# Fitting a nanobody to a tetratricopeptide repeat protein

The surface this nanobody covers is mostly helical, and belongs to a tetratricopeptide repeat protein from Paenibacillus. It mixes aromatic rings and a methionine with polar side chains and charged loops. All structures and binding changes here come from computation, and none has been measured.

Target: MEKALLEQLNLWHRDKEYEKIIAAILEISEQERDYDAVGHLARAMNNLERYEEAVQQLLTIDKQGENDPLWHFRLGYSYYYQSQYEEAVREFEIANKLDPEDKSALMFLD

Starting nanobody: EVQLVESGGGLVQPGGSLRLSCAASGSIGNIIIMAWYRQAPGKGRELVAGIFRGGGTVYADSVKGRFTISRDNAKNTLYLQMNSLRPEDTAVYYCAFSDQPGGTLSSLDYWGQGTLVTVSS

Modelled complex:
Amino acid sequence: MEKALLEQLNLWHRDKEYEKIIAAILEISEQERDYDAVGHLARAMNNLERYEEAVQQLLTIDKQGENDPLWHFRLGYSYYYQSQYEEAVREFEIANKLDPEDKSALMFLD
Amino acid sequence: EVQLVESGGGLVQPGGSLRLSCAASGSIGNIIIMAWYRQAPGKGRELVAGIFRGGGTVYADSVKGRFTISRDNAKNTLYLQMNSLRPEDTAVYYCAFSDQPGGTLSSLDYWGQGTLVTVSS
Repeated sequence: MEKALLEQLNLWHRDKEYEKIIAAILEISEQERDYDAVGHLARAMNNLERYEEAVQQLLTIDKQGENDPLWHFRLGYSYYYQSQYEEAVREFEIANKLDPEDKSALMFLD
Repeated sequence: EVQLVESGGGLVQPGGSLRLSCAASGSIGNIIIMAWYRQAPGKGRELVAGIFRGGGTVYADSVKGRFTISRDNAKNTLYLQMNSLRPEDTAVYYCAFSDQPGGTLSSLDYWGQGTLVTVSS
């Protein structure tokens, strides 16, 4: 992802302009969307409560994300708000195992 | 702009109780995670308790069963009920939050200035 685009995405995220993030990433051809681009897209979709779309995007980068606690957390978050609790628990447990010092996933397991 | 102001600290004897409050001002309709951290003299800042908008909570092992985190959505206020206080609970207590959906305890964006709790005979 280009540095200029990353800076713009971070500014839009800070300002909660999630629809601008989605629009900009969707203008990139699917073949040119890297791991970080898809991660930003899915986070923006989750922030707009577009949970099913976020899952679809996250699963396109599952090979790259399987050892990243943030990828598992985002996937679990999307499942949780779709009431897919068995799937959410599985992802949150993996996120916690991959980064035990970040207790964020544990808040969803209780 | 959101600002966090802690209150309720003070001097208390071992075994006593205190209730900390954290008032959030500004436009705060999307607070996702709220947490209490503390920093004892000469030590790093550590998580005390966190509460997720959906109600889930987490506690440091050292405070489980003694401290209760809660929030009042109508008043946009975070609370920490501290019971059975011990000298090792002496610290500056900070509230912190994230207003980003999908945020984590490691990505809290807003912090209060802190309130001192001293537990001493």

Numbering runs sequentially along each chain, without an antibody numbering scheme. The binder's CDR3 loop stretches from target H13 and K16, past N47 and F73, to S104. Its CDR1 and CDR2 loops meet target M107. Every replacement is in the binder, and each mutant is made from and compared with the best design so far.

## CDR3 and neighbouring CDR2

What does F52Y+D99R+Q100Y+P101Y do? Result: predicted binding is reduced. Originally, F52 rests on target M107 and F108, D99 forms a salt bridge with K16, Q100 hydrogen-bonds to H13 and Y18, and P101 touches N47. The mutant has no reliable docking position. Arginine may repel target K16, but no replacement can be singled out.

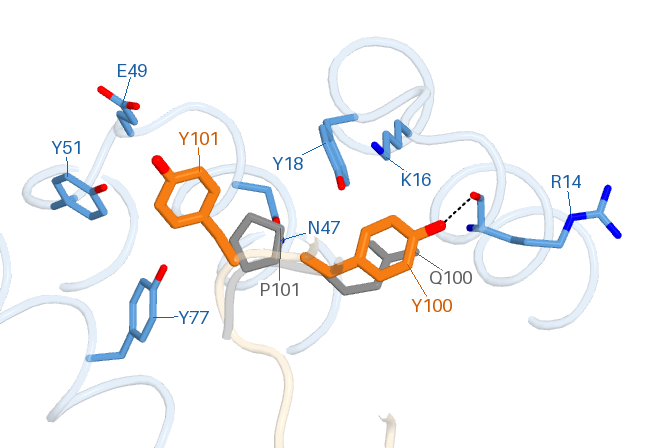
Q100Y and P101Y near target K16, Y18, N47 and Y77, with old side chains gray, new ones orange and target residues blue. Here and below, any dashes link polar atoms that lie close in one sampled model; only those that persist from model to model count as bonds in the text.

And D99G alone? Result: it comes out behind in the prediction, with its placement uncertain. Glycine has no carboxylate to pair with target K16, which suggests that the salt bridge matters, though added loop flexibility could contribute.

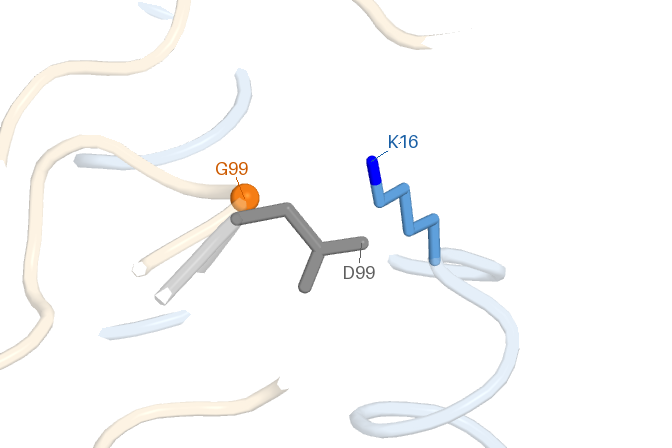
D99G beside target K16.

How does G50S fare in CDR2? Result: it is predicted to be harmful. G50 only grazes target M107, yet with serine the complex cannot be modelled with confidence. There may be little room for a side chain here.

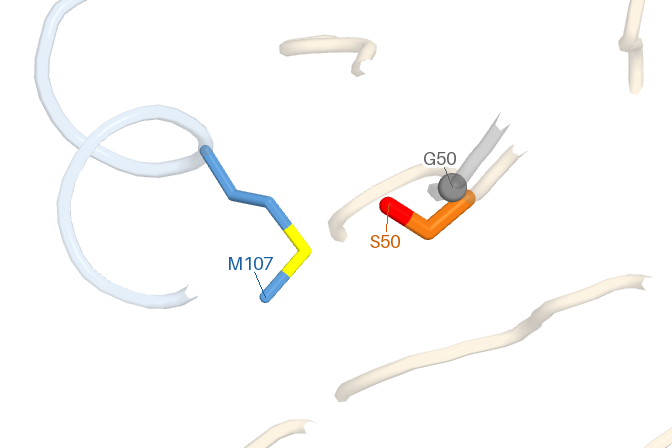
G50S beside target M107.

## The middle of CDR3 and target F73

What happens with T104S? Result: predicted binding is essentially unchanged. Threonine lies against target F73 and S104, while the smaller serine keeps only F73. Elsewhere, binder Q100 gains contact with target K16, P101 leaves N47, and S106 loses its hydrogen bond to D102. Threonine's methyl group seems dispensable.

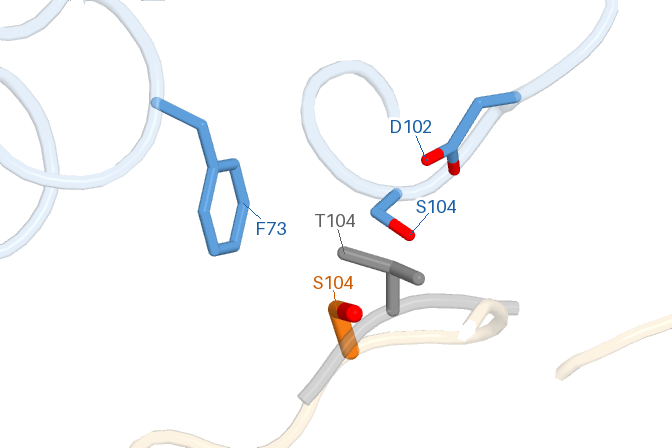
Binder T104S with target F73, D102 and S104.

What about I33M+G56L+D99E+T104V? Result: this mutant falls behind in the prediction. In the parent, I33 presses on target M107 and G56 skims it. Glutamate keeps the charge facing target K16 but lengthens its reach, and valine removes a hydroxyl near F73. No dependable arrangement emerges to separate their effects.

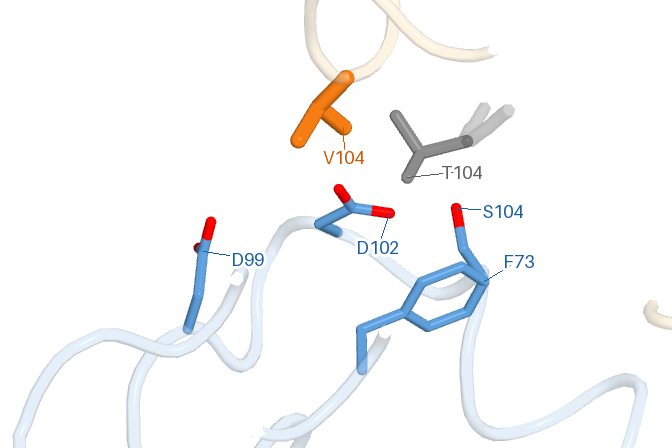
T104V, overlaid on the earlier design's pose, with target F73, D99, D102 and S104.

How does I33Y+G50D+G102Y+S106P compare? Result: predicted binding drops. The set adds bulk and charge near target M107, puts a ring where G102 brushes N47, F73 and Y77, and removes the hydroxyl of S106, which hydrogen-bonds to D102. Crowding is plausible, but the new contacts are unresolved.

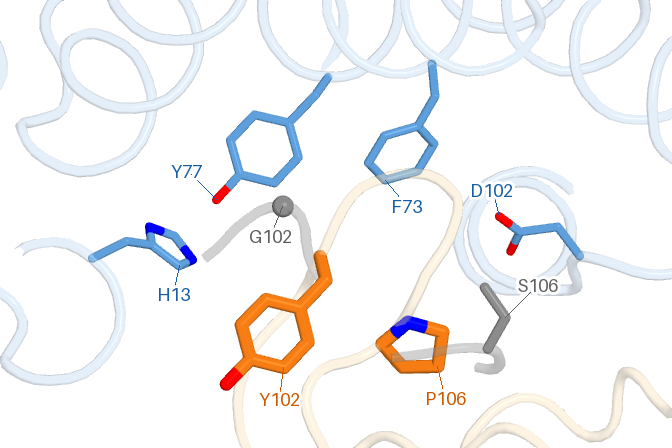
G102Y and S106P among target H13, F73, Y77 and D102.

What does G102P change? Result: it is predicted to be harmless, with no clear gain. Proline keeps only a faint touch on target F73, while binder Q100 picks up K16 and P101 picks up Y77. The loop apparently tolerates a stiffer backbone here.

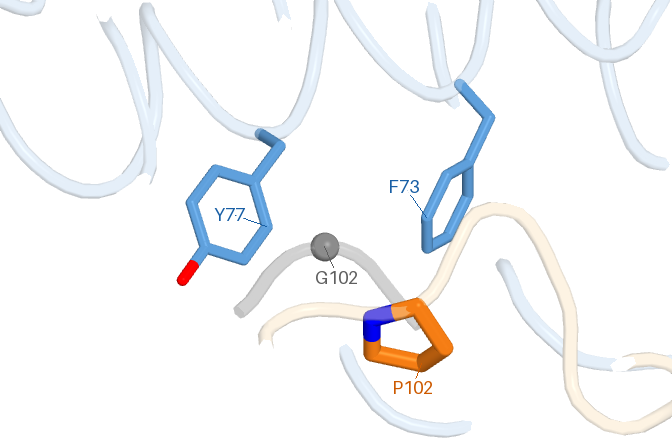
G102P with target F73 and Y77.

Where does R53L+D99N+Q100E+T104F land? Result: behind, in the prediction, and without a convincing bound structure. Binder R53 has no lasting target contact to lose. However, asparagine removes the charge facing target K16, glutamate alters the hydrogen-bond partner of H13 and Y18, and phenylalanine adds bulk beside F73. Any of these could contribute.

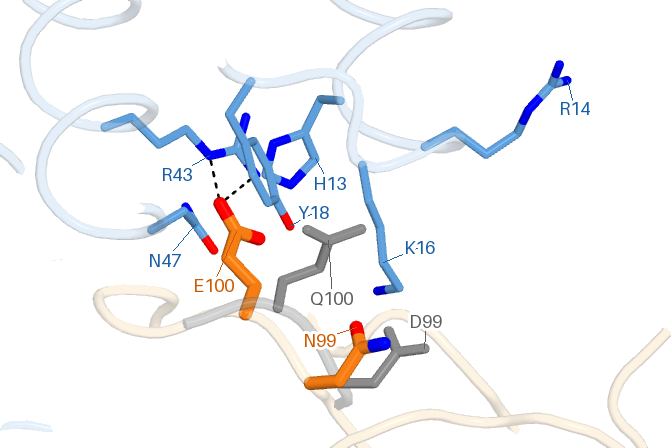
Q100E and D99N near target H13, K16 and Y18.

And T104N? Result: predicted binding stays about level. Like serine, asparagine holds on to target F73 and gives up target S104. A modest polar side chain appears sufficient.

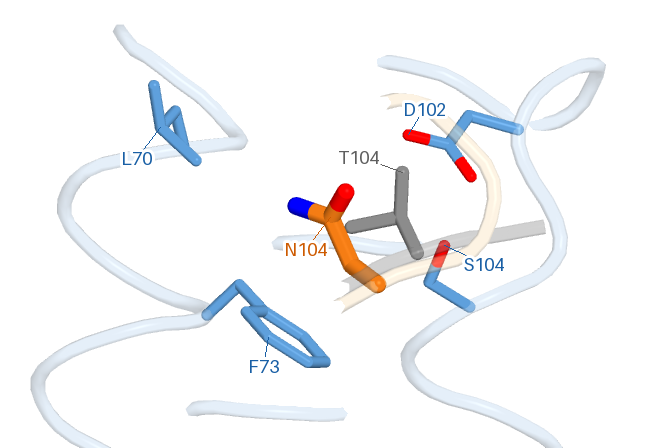
T104N with target L70, F73, D102 and S104.

## Around target K103 and M107

What is the effect of L105R? Result: predicted binding is reduced, and the docking becomes uncertain. The CDR3 leucine nestles against target K103, S104 and M107, and its backbone hydrogen-bonds to S104. Arginine probably suits this spot poorly, bringing positive charge next to a lysine and a greasy methionine.

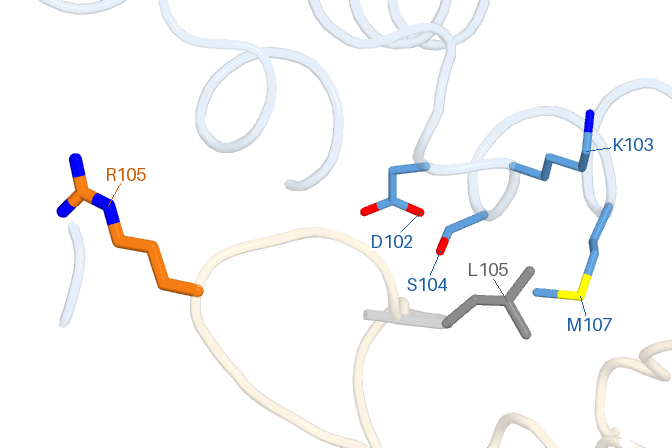
L105R, overlaid on the earlier design's pose, with target D102, K103, S104 and M107.

How about G50V+F52W+D99I+G102Q? Result: the combination is predicted to be harmful. It enlarges residues bordering target M107 and F73 and gives up the salt bridge to K16. The model finds no trustworthy fit, so the cause stays open, although other replacements at 50 and 99 also lose on their own.

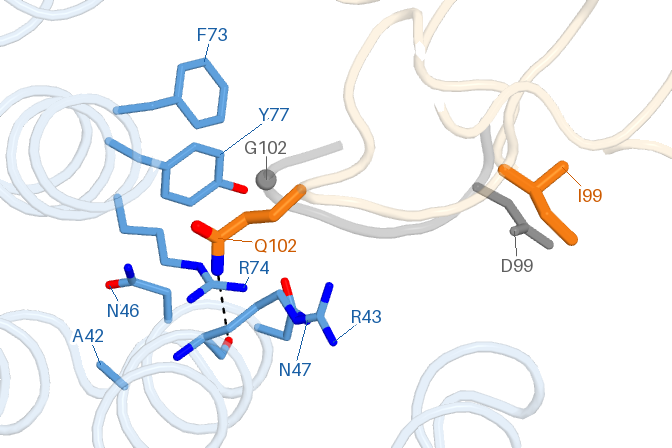
G102Q and D99I with target R43, N46, N47, F73 and Y77.

What does V58A do in CDR2? Result: predicted binding is improved, making this the best design so far. Valine contacts target K103, L106 and M107, whereas alanine keeps K103 and L106 alone. A lost contact does not itself explain a gain, but the smaller side chain may let the surfaces settle together more comfortably.

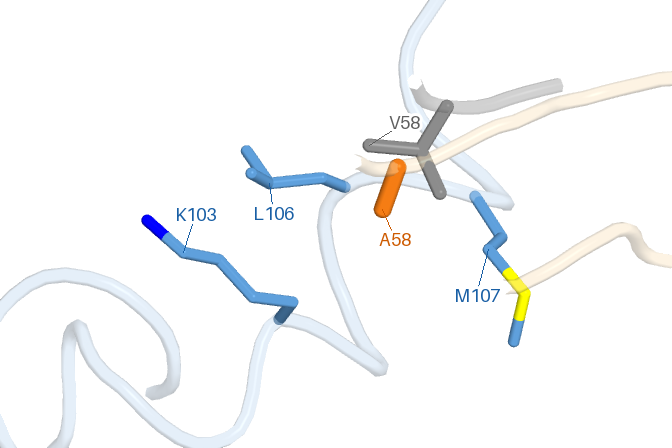
V58A with target K103, L106 and M107.

## CDR3 beside target N47 and Y77

With V58A in place, what does P101A do? Result: it comes out ahead in the prediction and is carried forward. In this parent, proline sits against target N47, with a backbone hydrogen bond to Y77. Alanine packs against both, and its backbone bonds to N47 instead. Unlike proline, alanine has a backbone NH to donate, which may explain the gain. Binder F52 also reaches target Y80, while Q100 loses a hydrogen bond to H13.

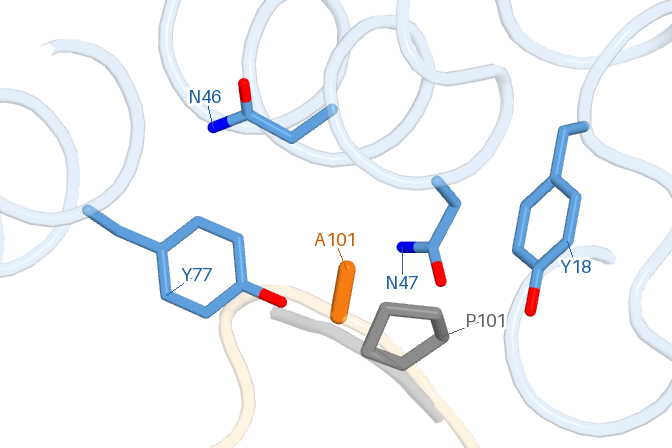
P101A with target Y18, N46, N47 and Y77.

## The loops surrounding target M107

What follows from I33M+I51D+G56I+L105D? Result: predicted binding is greatly reduced. In the parent, I33 and L105 press on target M107, while I51 and G56 lie at its fringe. Trading hydrophobic residues for aspartates there is probably costly, but with no credible model of the complex, individual effects remain unknown.

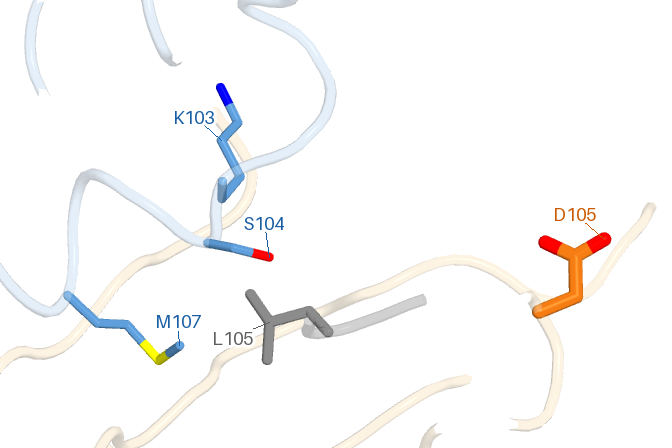
L105D, overlaid on the earlier design's pose, with target K103, S104 and M107.

How does I32L+F52L+G103S+Y110M fare? Result: the set is predicted to be helpful and becomes the best design so far. Leucine 52 keeps target M107 and F108 but lets go of Y80. Binder L32 and S103 retain their predecessors' light touches on Y77 and F73 respectively, and M110 loses the tyrosine's marginal contact with K16. These shifts do not explain the gain or show which replacement is responsible.

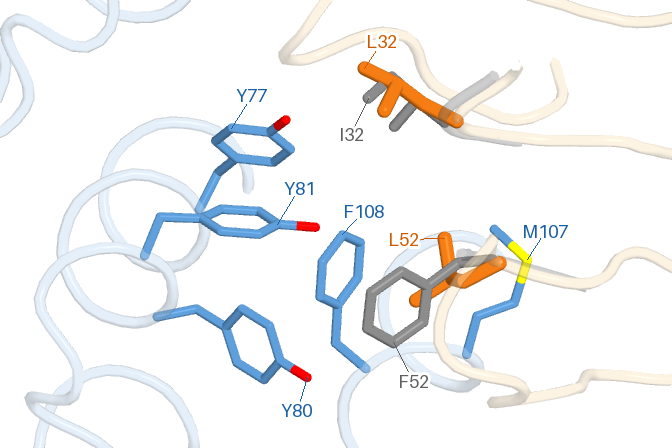
F52L and I32L with target Y77, Y80, M107 and F108.

What about G56F in CDR2? Result: it falls far behind in the prediction. Glycine merely skirts target M107 and D110, while phenylalanine packs against both, so more contact is not necessarily better. The ring may crowd the charged aspartate, or the loop may need glycine's backbone freedom.

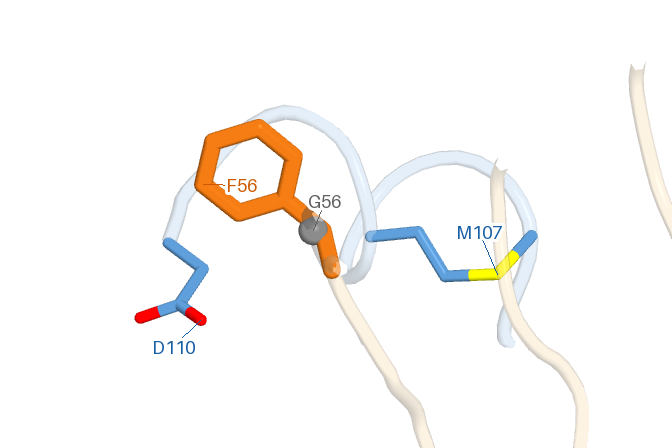
G56F with target M107 and D110.

What does I33M+L52I+G56P+G102L do? Result: predicted binding drops sharply, leaving no well-defined complex. The set reshapes side chains resting on target M107 and F108 and replaces glycines near D110 and F73. Losing G56 is a suspect, given G56F, but is not isolated here.

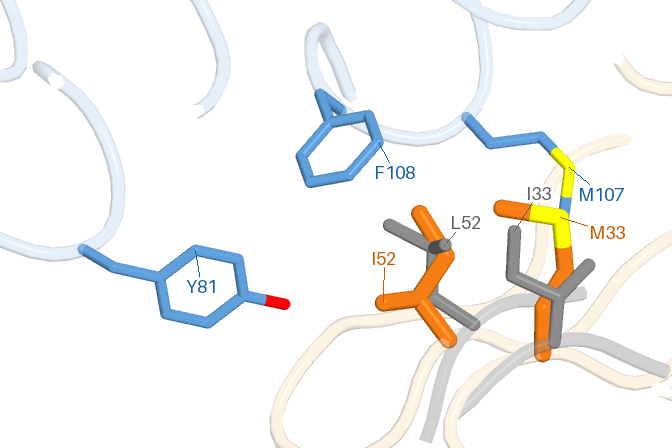
L52I and I33M with target Y81, M107 and F108.

## What this target wants from a binder

The best design overall carries I32L+F52L+V58A+P101A+G103S+Y110M. Its predicted binding is far better than that of the starting nanobody, and its interface is modelled with confidence.

Final nanobody: EVQLVESGGGLVQPGGSLRLSCAASGSIGNILIMAWYRQAPGKGRELVAGILRGGGTAYADSVKGRFTISRDNAKNTLYLQMNSLRPEDTAVYYCAFSDQAGSTLSSLDMWGQGTLVTVSS

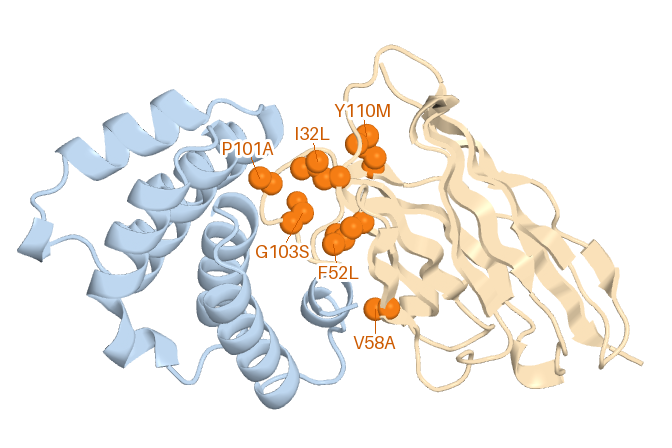
The final complex, with the target pale blue, the binder pale orange and side chains that differ from the start as orange spheres.

The predictions favor hydrophobic side chains around target M107, supplied by binder I33, L52 and L105, with L52 also covering F108. They favor small residues nearby in the interface: alanine at 58 against target L106, and alanine at 101 against N46, N47 and Y77, its backbone bonding to N47. Binder position 104, on target F73, accepts threonine, serine or asparagine.

Polar contacts complete the modelled interface. Binder D99 pairs with target K16, and every mutant lacking it does worse. Binder Q100 hydrogen-bonds to target Y18, T57 hydrogen-bonds to D110, and framework D61 forms a salt bridge with K103, although none of these three is tested alone.

The predictions argue against removing the aspartate at binder 99, putting a charge at 105, or replacing the glycines at 50 and 56. On this surface, they reward a compact fit more than added bulk.